Changing a minibinder against purine nucleoside phosphorylase

The target is purine nucleoside phosphorylase from Erysipelotrichaceae, or possibly one domain of it: MPYINWSSIEELYAGTTIKDIEKSQNNNMALHTTEDSEAVIQNRKDLMEELNFELERCVFANQTHSTNIHKVTREDIGAGAFSTKDEIKNCDALYTKEKNILLGVFTADCVPILIYDKGQNIVAAIHAGWKGTINELTKKMLDTLIYDEDSQPEELYAYIGPSIEFLNFEVSLEIAEKVKAMSFDTEVFVIPKENGKALIDLKGLNHHMLLSAGIPDTHIFIHHGDTYEDEEDFFSHRKRNEQGRMMTFILQK

The starting binder has 63 residues: MVRRVFREFERAFADFARRFRGGDRRAISDFLHVAARYAVSDNREIRQLAKDFLKKVVAVLDE

Here is the predicted structure of the unmutated complex.
Amino acid sequence: MPYINWSSIEELYAGTTIKDIEKSQNNNMALHTTEDSEAVIQNRKDLMEELNFELERCVFANQTHSTNIHKVTREDIGAGAFSTKDEIKNCDALYTKEKNILLGVFTADCVPILIYDKGQNIVAAIHAGWKGTINELTKKMLDTLIYDEDSQPEELYAYIGPSIEFLNFEVSLEIAEKVKAMSFDTEVFVIPKENGKALIDLKGLNHHMLLSAGIPDTHIFIHHGDTYEDEEDFFSHRKRNEQGRMMTFILQK
Amino acid sequence: MVRRVFREFERAFADFARRFRGGDRRAISDFLHVAARYAVSDNREIRQLAKDFLKKVVAVLDE
């Protein structure tokens, strides 16, 4: 299977791509990290063939580690699909109420998150690095869905994809202090180290935000793949300085 | 409720400690899933159990 599959829900296609040595750049999905854009476009087209879908109907953003959210409409279709020049600018989270638009985010260690609401016809994708996590981008998206789009928290489903795990994400004490200053008690997500640094559970912090919004634990899937450790399946910037990226995507037809 | 949660943490910690000492670095993820579940509890005693057991986890990491 060319991707980790989240969904058994009919008409919902969602998951995270993995490395593939049979594909150019080991199945790199991101245009912003390569000079060989044709290789990435072909890798994207191969994924679309698997999904029986068209790359022209995908929407991607220029991820800047922001907390900016964009509501995708039909006027955005194809943004970023073939070039970075027309990506949704300065944006780390996308959602749409339109069927037949694929949303994707790109990661190599950062936390990718998908959200689905069948009742409000919403799919969402979030790129949560340490900056976005600490500035609570995930909570901001949930607030948008719940208060602006009338989502019922108990009806939401969420996916957290492969990302850097707790024991491998070491940061400065300055960053750890920012984690401690977040809007909730973060003590269980921080392990101080004797070398004057700390370990931070980025995956856990985002999971907590989903739970705090009222999403039932049984509606949240967490992939426990550690991008730092699993060189065969995942790109890692922190461990291997890899330029390739996985795509975490969501599409309702 | 608190007694049941305490026993759940005891089992999760015992499993983590055995696996981690045996070289399985991923064992911490299963423990952290239990901790995250209870970190949102309205019950202060349950939230404190998560913190108390994380201290025990840190002690194992430092061995």
């Amino acid at each position: 299977m060319p991707y980790i599959n989240w969904s058994s829900i009919e008409e919902l296609y969602a998951g995270t791509t993995i490395k593939d040595i049979e594909k150019s750049q080991n199945n790199n999905m991101a245009l912003h990290t390569t000079e060989d854009s044709e290789a990435v476009i072909q890798n994207r087209k191969d994924l679309m063939e698997e999904l029986n879908f068209e790359l022209e109907r995908c929407v991607f953003a220029n991820q800047t580690h922001s907390t900016n959210i964009h509501k995708v409409t039909r006027e955005d279709i194809g943004a970023g699909a073939f070039s970075t020049k027309d990506e949704i600018k300065n944006c780390d989270a996308l959602y749409t109420k339109e069927k037949n638009i694929l949303l994707g985010v790109f990661t190599a260690d950062c936390v990718p998150i998908l959200i689905y609401d069948k009742g409000q016809n919403i799919v969402a994708a979030i790129h949560a690095g340490w900056k976005g996590t600490i500035n609570e981008l995930t909570k901001k998206m949930l607030d948008t869905l719940i208060y602006d789009e009338d989502s019922q928290p108990e009806e939401l489903y969420a996916y957290i994809g492969p990302s850097i795990e707790f024991l491998n994400f070491e940061v400065s004490l300055e960053i750890a202090e920012k984690v401690k200053a977040m809007s909730f008690d973060t003590e269980v997500f921080v392990i101080p180290k004797e070398n004057g640094k700390a370990l931070i559970d980025l995956k856990g912090l985002n999971h907590h935000m989903l739970l705090s919004a009222g999403i039932p634990d049984t509606h949240i899937f967490i992939h426990h793949g550690d991008t730092y450790e699993d060189e065969e399946d995942f790109f890692s910037h922190r461990k291997r300085n890899e330029q390739g990226r996985m795509m975490t995507f969501i599409l309702q037809k | 409720m608190v007694r049941r949660v305490f026993r759940e943490f005891e089992r999760a910690f015992a499993d983590f400690a055995r696996r981690f000492r045996g070289g399985d670095r991923r064992a911490i993820s299963d423990f952290l899933h239990v901790a995250a579940r209870y970190a949102v509890s309205d019950n202060r005693e349950i939230r404190q159990l998560a913190k108390d057991f994380l201290k025990k986890v840190v002690a194992v990491l430092d061995e």

The binder's second and third helices lie against a hydrophobic target surface that includes Phe166, Leu167, Val188, Phe189, Ile191 and Leu211. Also at the site are the target's His207 and His208 and the acidic Glu165, Asp185, Glu187, Asp217 and Glu229.

All structures and binding outcomes here are computed, not measured. Each candidate is made from the best design so far, the incumbent, and compared with it. Changes always name binder residues.

1. What does Ala36Ile + Lys51Pro do? The candidate comes out behind in the prediction. Binder Ala36 only grazes target Phe189, His207 and Leu211, while binder Lys51 forms salt bridges with target Asp185 and Glu187. The candidate has no reliable placement. Proline removes the charge and may distort helix 3, but the two changes cannot be judged separately.

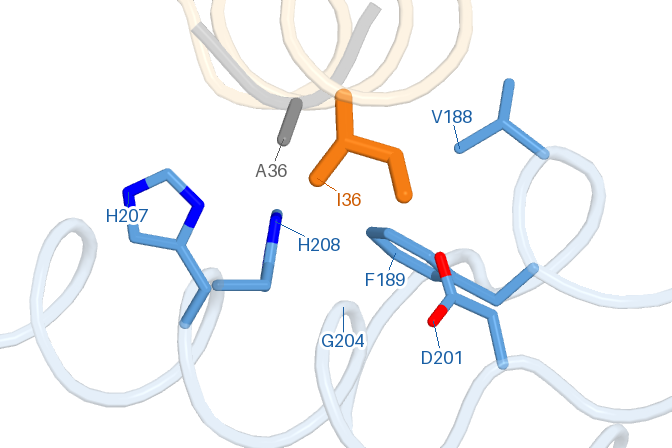
Ala36Ile near target Phe189, His207 and His208, overlaid on the earlier pose, with the old side chain gray, the new one orange and target residues blue. Only one of the repeated predictions is pictured each time, with dashes for its possible hydrogen bonds; the description keeps to bonds found in a majority of the models.

2. How does Arg25Glu fare? It falls behind in the prediction. Arg25, in a binder loop, forms a salt bridge with target Glu229. Glutamate would put like charges together, a plausible cause, though the new contacts are too uncertain to confirm it.

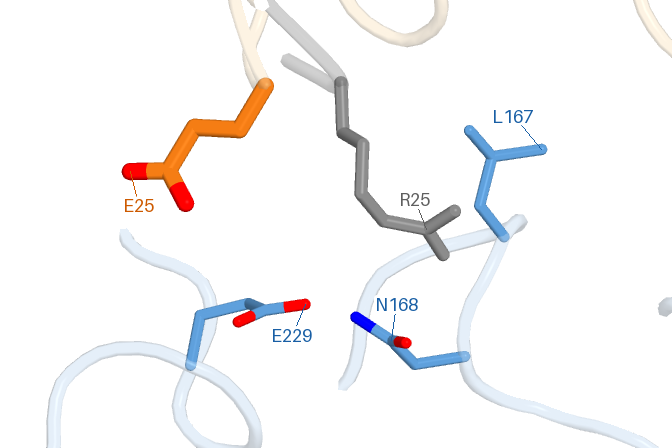
Arg25Glu near target Leu167 and Glu229, overlaid on the earlier pose.

3. What follows from Ser29Glu + Asp62Ile? The prediction puts this candidate far behind. Binder Ser29, in helix 2, hydrogen-bonds to target Glu165, whereas Asp62, at the end of helix 3, has no consistent partner. No dependable pose emerges. Repulsion from Glu165 is possible, but neither change is tested alone.

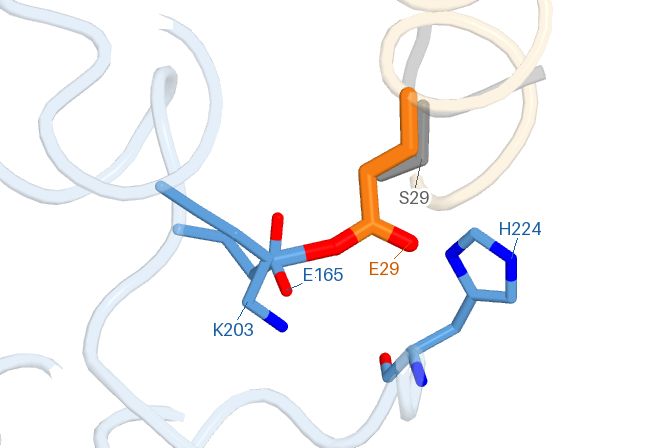
Ser29Glu with target Glu165, Lys203 and His224.

4. What happens with Ala50Leu? It comes out far behind in the prediction. Binder Ala50, in helix 3, just brushes target Val188. With leucine the binding geometry is uncertain, perhaps because the larger side chain has too little room.

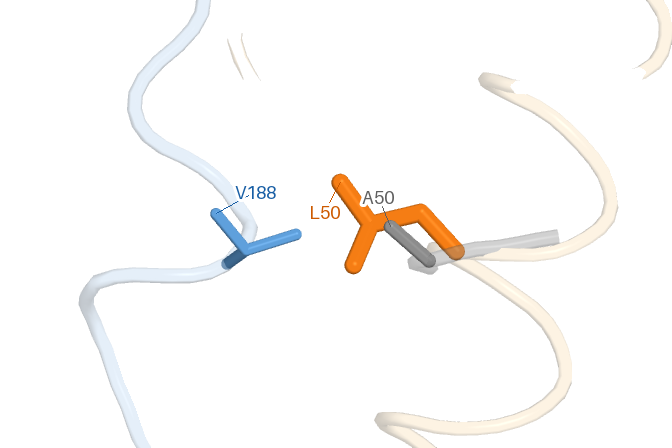
Ala50Leu beside target Val188, overlaid on the earlier pose.

5. How does Lys51Gln compare? The candidate trails in the prediction, and its placement is unreliable. Glutamine is polar and suits a helix, but it cannot replace lysine's salt bridges to target Asp185 and Glu187. This single change suggests that the positive charge matters.

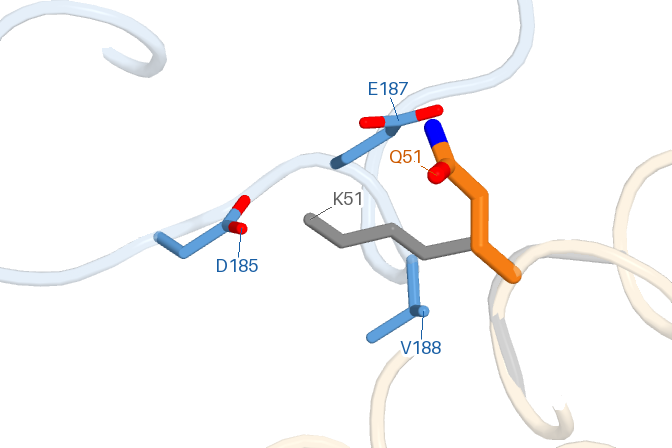
Lys51Gln near target Asp185 and Glu187, overlaid on the earlier pose.

6. What comes of Ala36Met + Leu54Tyr? It comes out about level in the prediction, so the incumbent stays. Binder Met36 fills in against target Phe189, Gly204, His207, His208 and Leu211. In helix 3, Leu54 rests on target Val188; tyrosine also reaches Ile191 and hydrogen-bonds to the Val190 backbone. The contacts do not explain why this broader packing brings no gain.

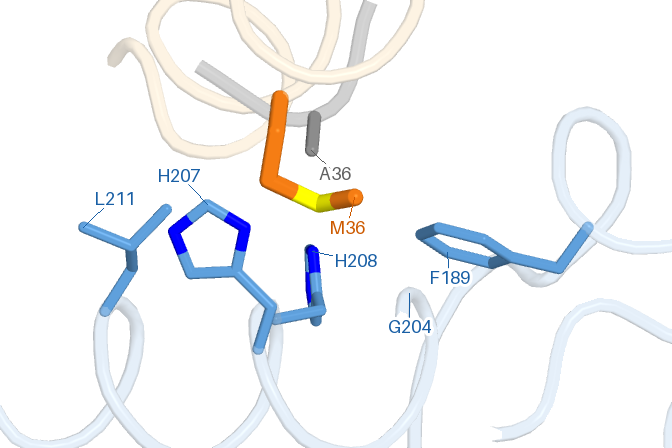
Ala36Met with target Phe189, Gly204, His207, His208 and Leu211.

7. What is the effect of Ser29Tyr? The prediction is essentially unchanged, and serine stays. The tyrosine lies against target Glu165 in place of the hydrogen bond, so that bond appears replaceable and the position can take a large neutral side chain.

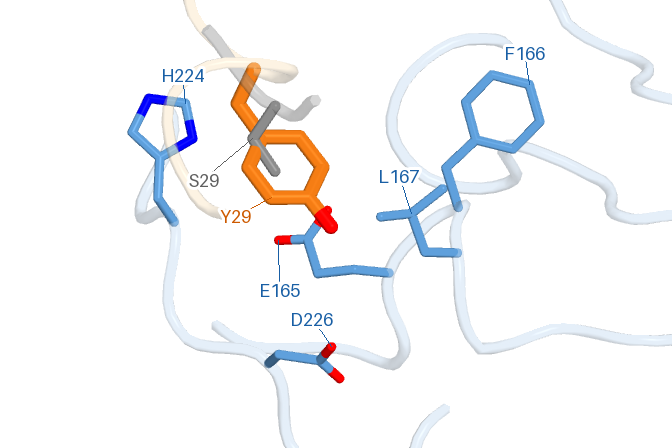
Ser29Tyr with target Glu165, Phe166 and His224.

8. Where does Arg25Pro land? It lands behind the incumbent in the prediction, without a trustworthy pose. Proline cannot form the salt bridge to target Glu229 and may also constrain the binder's loop. Since a neutral replacement trails too, repulsion need not be the whole explanation for Arg25Glu.

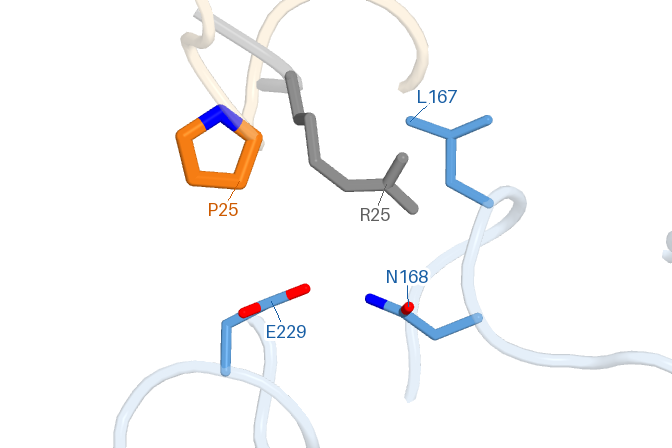
Arg25Pro near target Leu167 and Glu229, overlaid on the earlier pose.

9. What does Leu54Phe do? It comes out far ahead in the prediction and becomes the incumbent. Where leucine meets only target Val188, the ring spans Phe166, Val188 and Ile191, probably filling this hydrophobic patch better. The gain comes despite the loss of salt bridges from binder Arg25 to target Glu229 and from binder Lys51 to target Glu187.

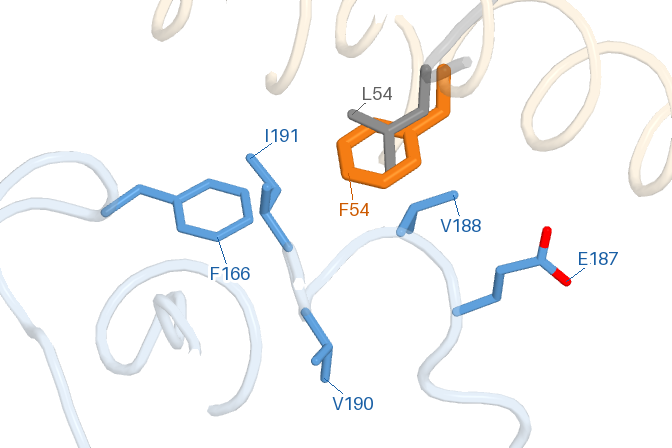
Leu54Phe with target Phe166, Val188 and Ile191.

10. How does Arg25Glu + Val40Tyr perform? The pair falls far behind in the prediction. In the incumbent, binder Arg25 leans on target Leu167, and Val40, in helix 2, on target Leu211. The candidate's pose is unresolved. Tyrosine may be too bulky, but Arg25Glu has already trailed alone in the starting design, so tyrosine's share is unknown.

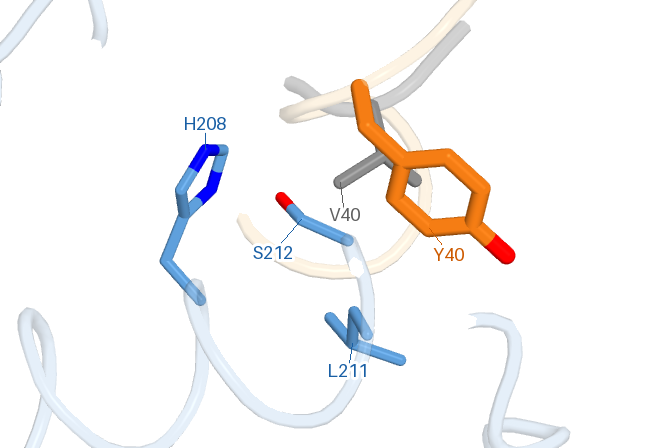
Val40Tyr with target His208, Leu211 and Ser212.

11. What results from Phe54Leu + Val58Ile? In the prediction it finishes far behind, with no secure placement. Binder Phe54 and Val58, a helical turn apart, both contact target Ile191. Returning to leucine undoes the earlier large gain, which could account for the drop whatever isoleucine does.

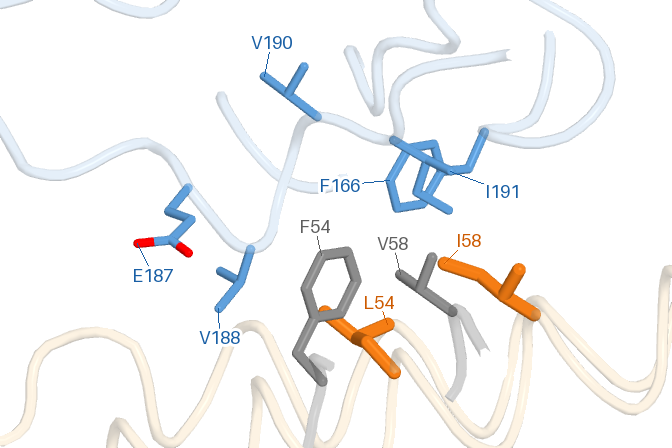
Phe54Leu + Val58Ile with target Phe166, Val188 and Ile191.

12. How does Val40Ala + Lys51Tyr turn out? The prediction leaves it far behind. Alanine shortens the side chain that meets target Leu211, and tyrosine removes the charge paired with target Asp185. Either could contribute, and the candidate's pose is too uncertain to say more.

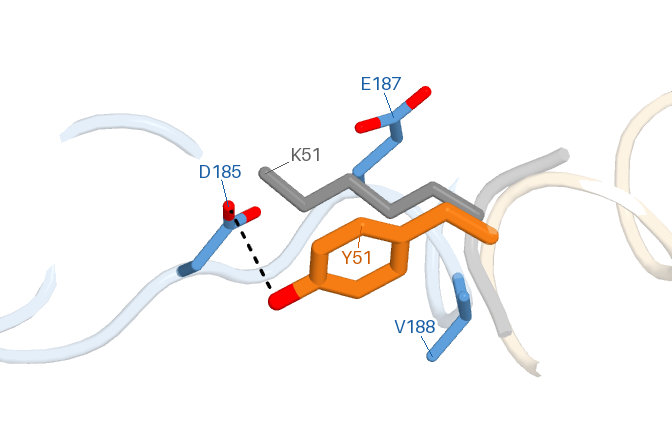
Lys51Tyr with target Asp185, Glu187 and Val188.

13. What about Phe54Val? This candidate comes out far behind in the prediction. Valine keeps target Val188 but loses Phe166 and Ile191. New contacts from binder His33 to target Ile222 and from binder Ala36 to target Phe189 do not compensate. Hydrophobicity without reach seems insufficient at position 54.

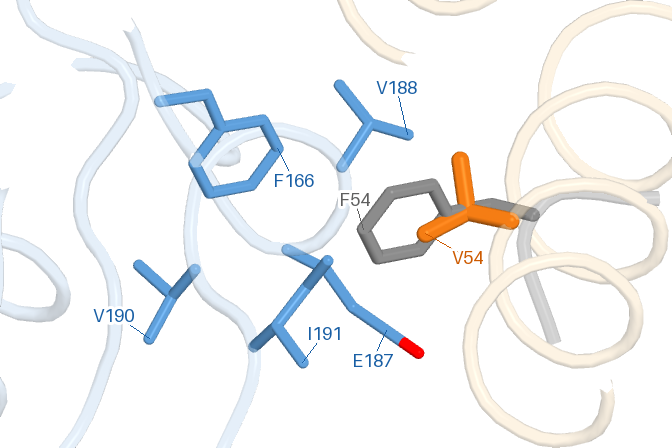
Phe54Val with target Phe166, Val188 and Ile191.

14. What does Ile28Met bring? It roughly ties in the prediction and is not kept. Binder Ile28, in helix 2, sits against target Leu167, and methionine adds Phe166. Binder Arg25 trades Leu167 for its salt bridge with Glu229, while binder Arg26 and His33 gain target His224 and Ile222, respectively. Again, added contacts need not mean a predicted gain.

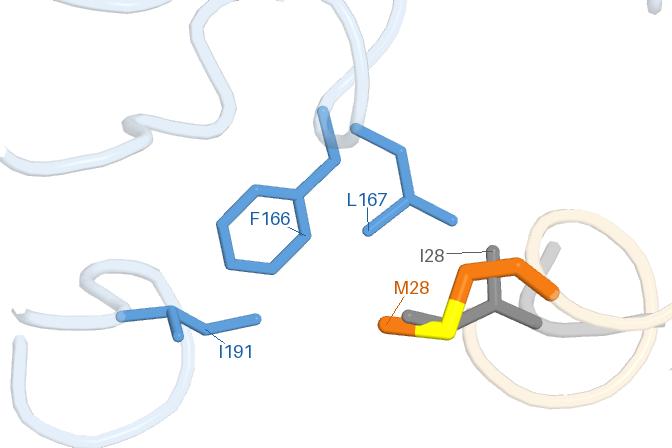
Ile28Met with target Phe166, Leu167 and Ile191.

15. How does Ala36Thr + Ala39Ser fare? It moves ahead in the prediction, and both changes join Phe54 in the incumbent. The two helix 2 alanines scarcely reach the target. Now binder Thr36 nestles against target Phe189, His207 and His208, and binder Ser39 hydrogen-bonds to His208. Binder His33 gains contact with target His207 and a hydrogen bond to Asp217, and binder Val40 reaches target Ser212. Small hydroxyl-bearing side chains seem to suit this partly polar surface, though the credit belongs to the pair.

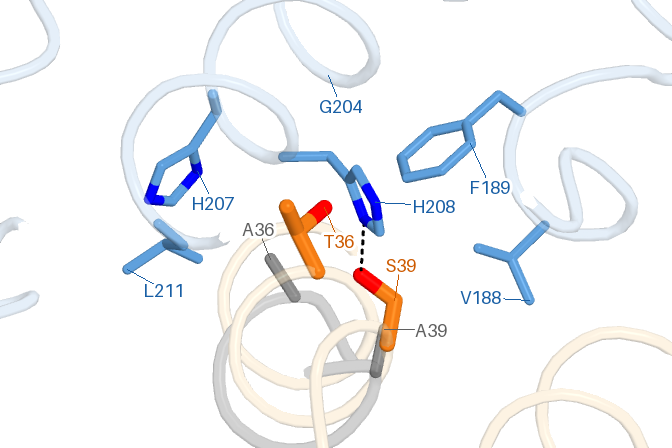
Ala36Thr + Ala39Ser with target Phe189, His207 and His208.

16. What happens with Phe54Trp? It comes out behind in the prediction. Tryptophan keeps target Phe166, Val188 and Ile191 and adds a hydrogen bond to the Glu187 backbone, but binder Val58 loses its contact with Ile191. The larger ring may keep its neighbor from settling against the target.

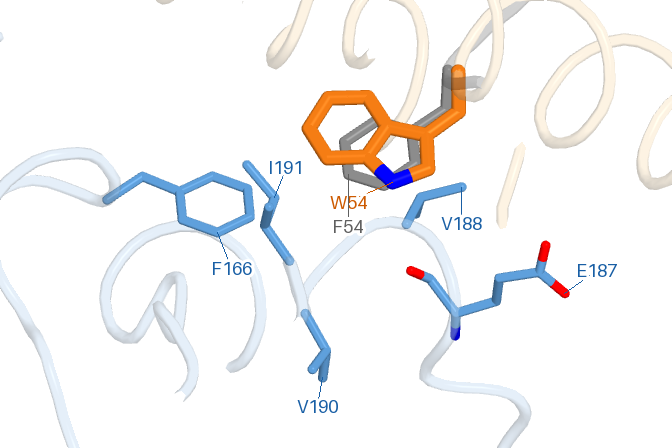
Phe54Trp with target Phe166, Glu187, Val188 and Ile191.

The best design overall carries Ala36Thr + Ala39Ser + Leu54Phe. It comes out far ahead of the start in the prediction, with a confidently modelled interface.

Its sequence is: MVRRVFREFERAFADFARRFRGGDRRAISDFLHVATRYSVSDNREIRQLAKDFFKKVVAVLDE

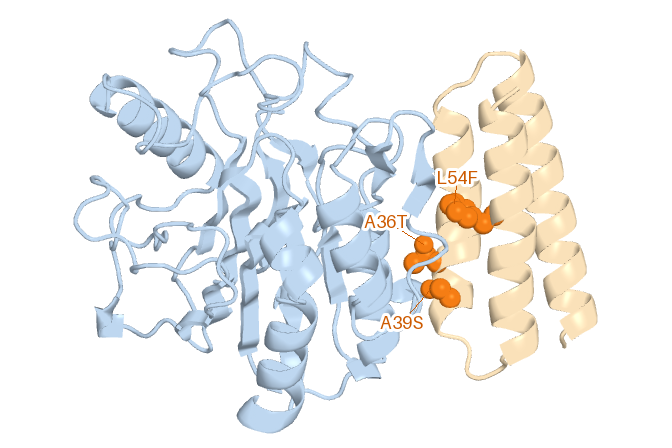
The final complex, with the target pale blue, the binder pale orange and side chains that differ from the start as orange spheres.

What does this target want from a binder? Most clearly, the predictions favor phenylalanine at binder position 54, spanning target Phe166, Val188 and Ile191. Leucine and valine cover less, tryptophan may be too large, and tyrosine, tried only alongside Met36, brings no gain. Hydrophobic binder residues extend the interface: Ile28 and Leu61 against target Leu167, Leu32 against Phe166, Val58 against Ile191, and Val40 against Leu211.

By the target's His207 and His208, the predictions favor the small polar pair Thr36 and Ser39. They also favor a positive charge at binder position 51, facing target Asp185, and keeping Arg25, although its salt bridge comes and goes. Binder His33 and Arg37 engage target Asp217, but neither is varied. Position 29 accepts serine or tyrosine, and position 28 isoleucine or methionine.

The predictions argue against leucine at position 50, glutamate or proline at 25, and removing the charge at 51. Glutamate at 29 and alanine or tyrosine at 40 are also suspect, though each appears only alongside another change.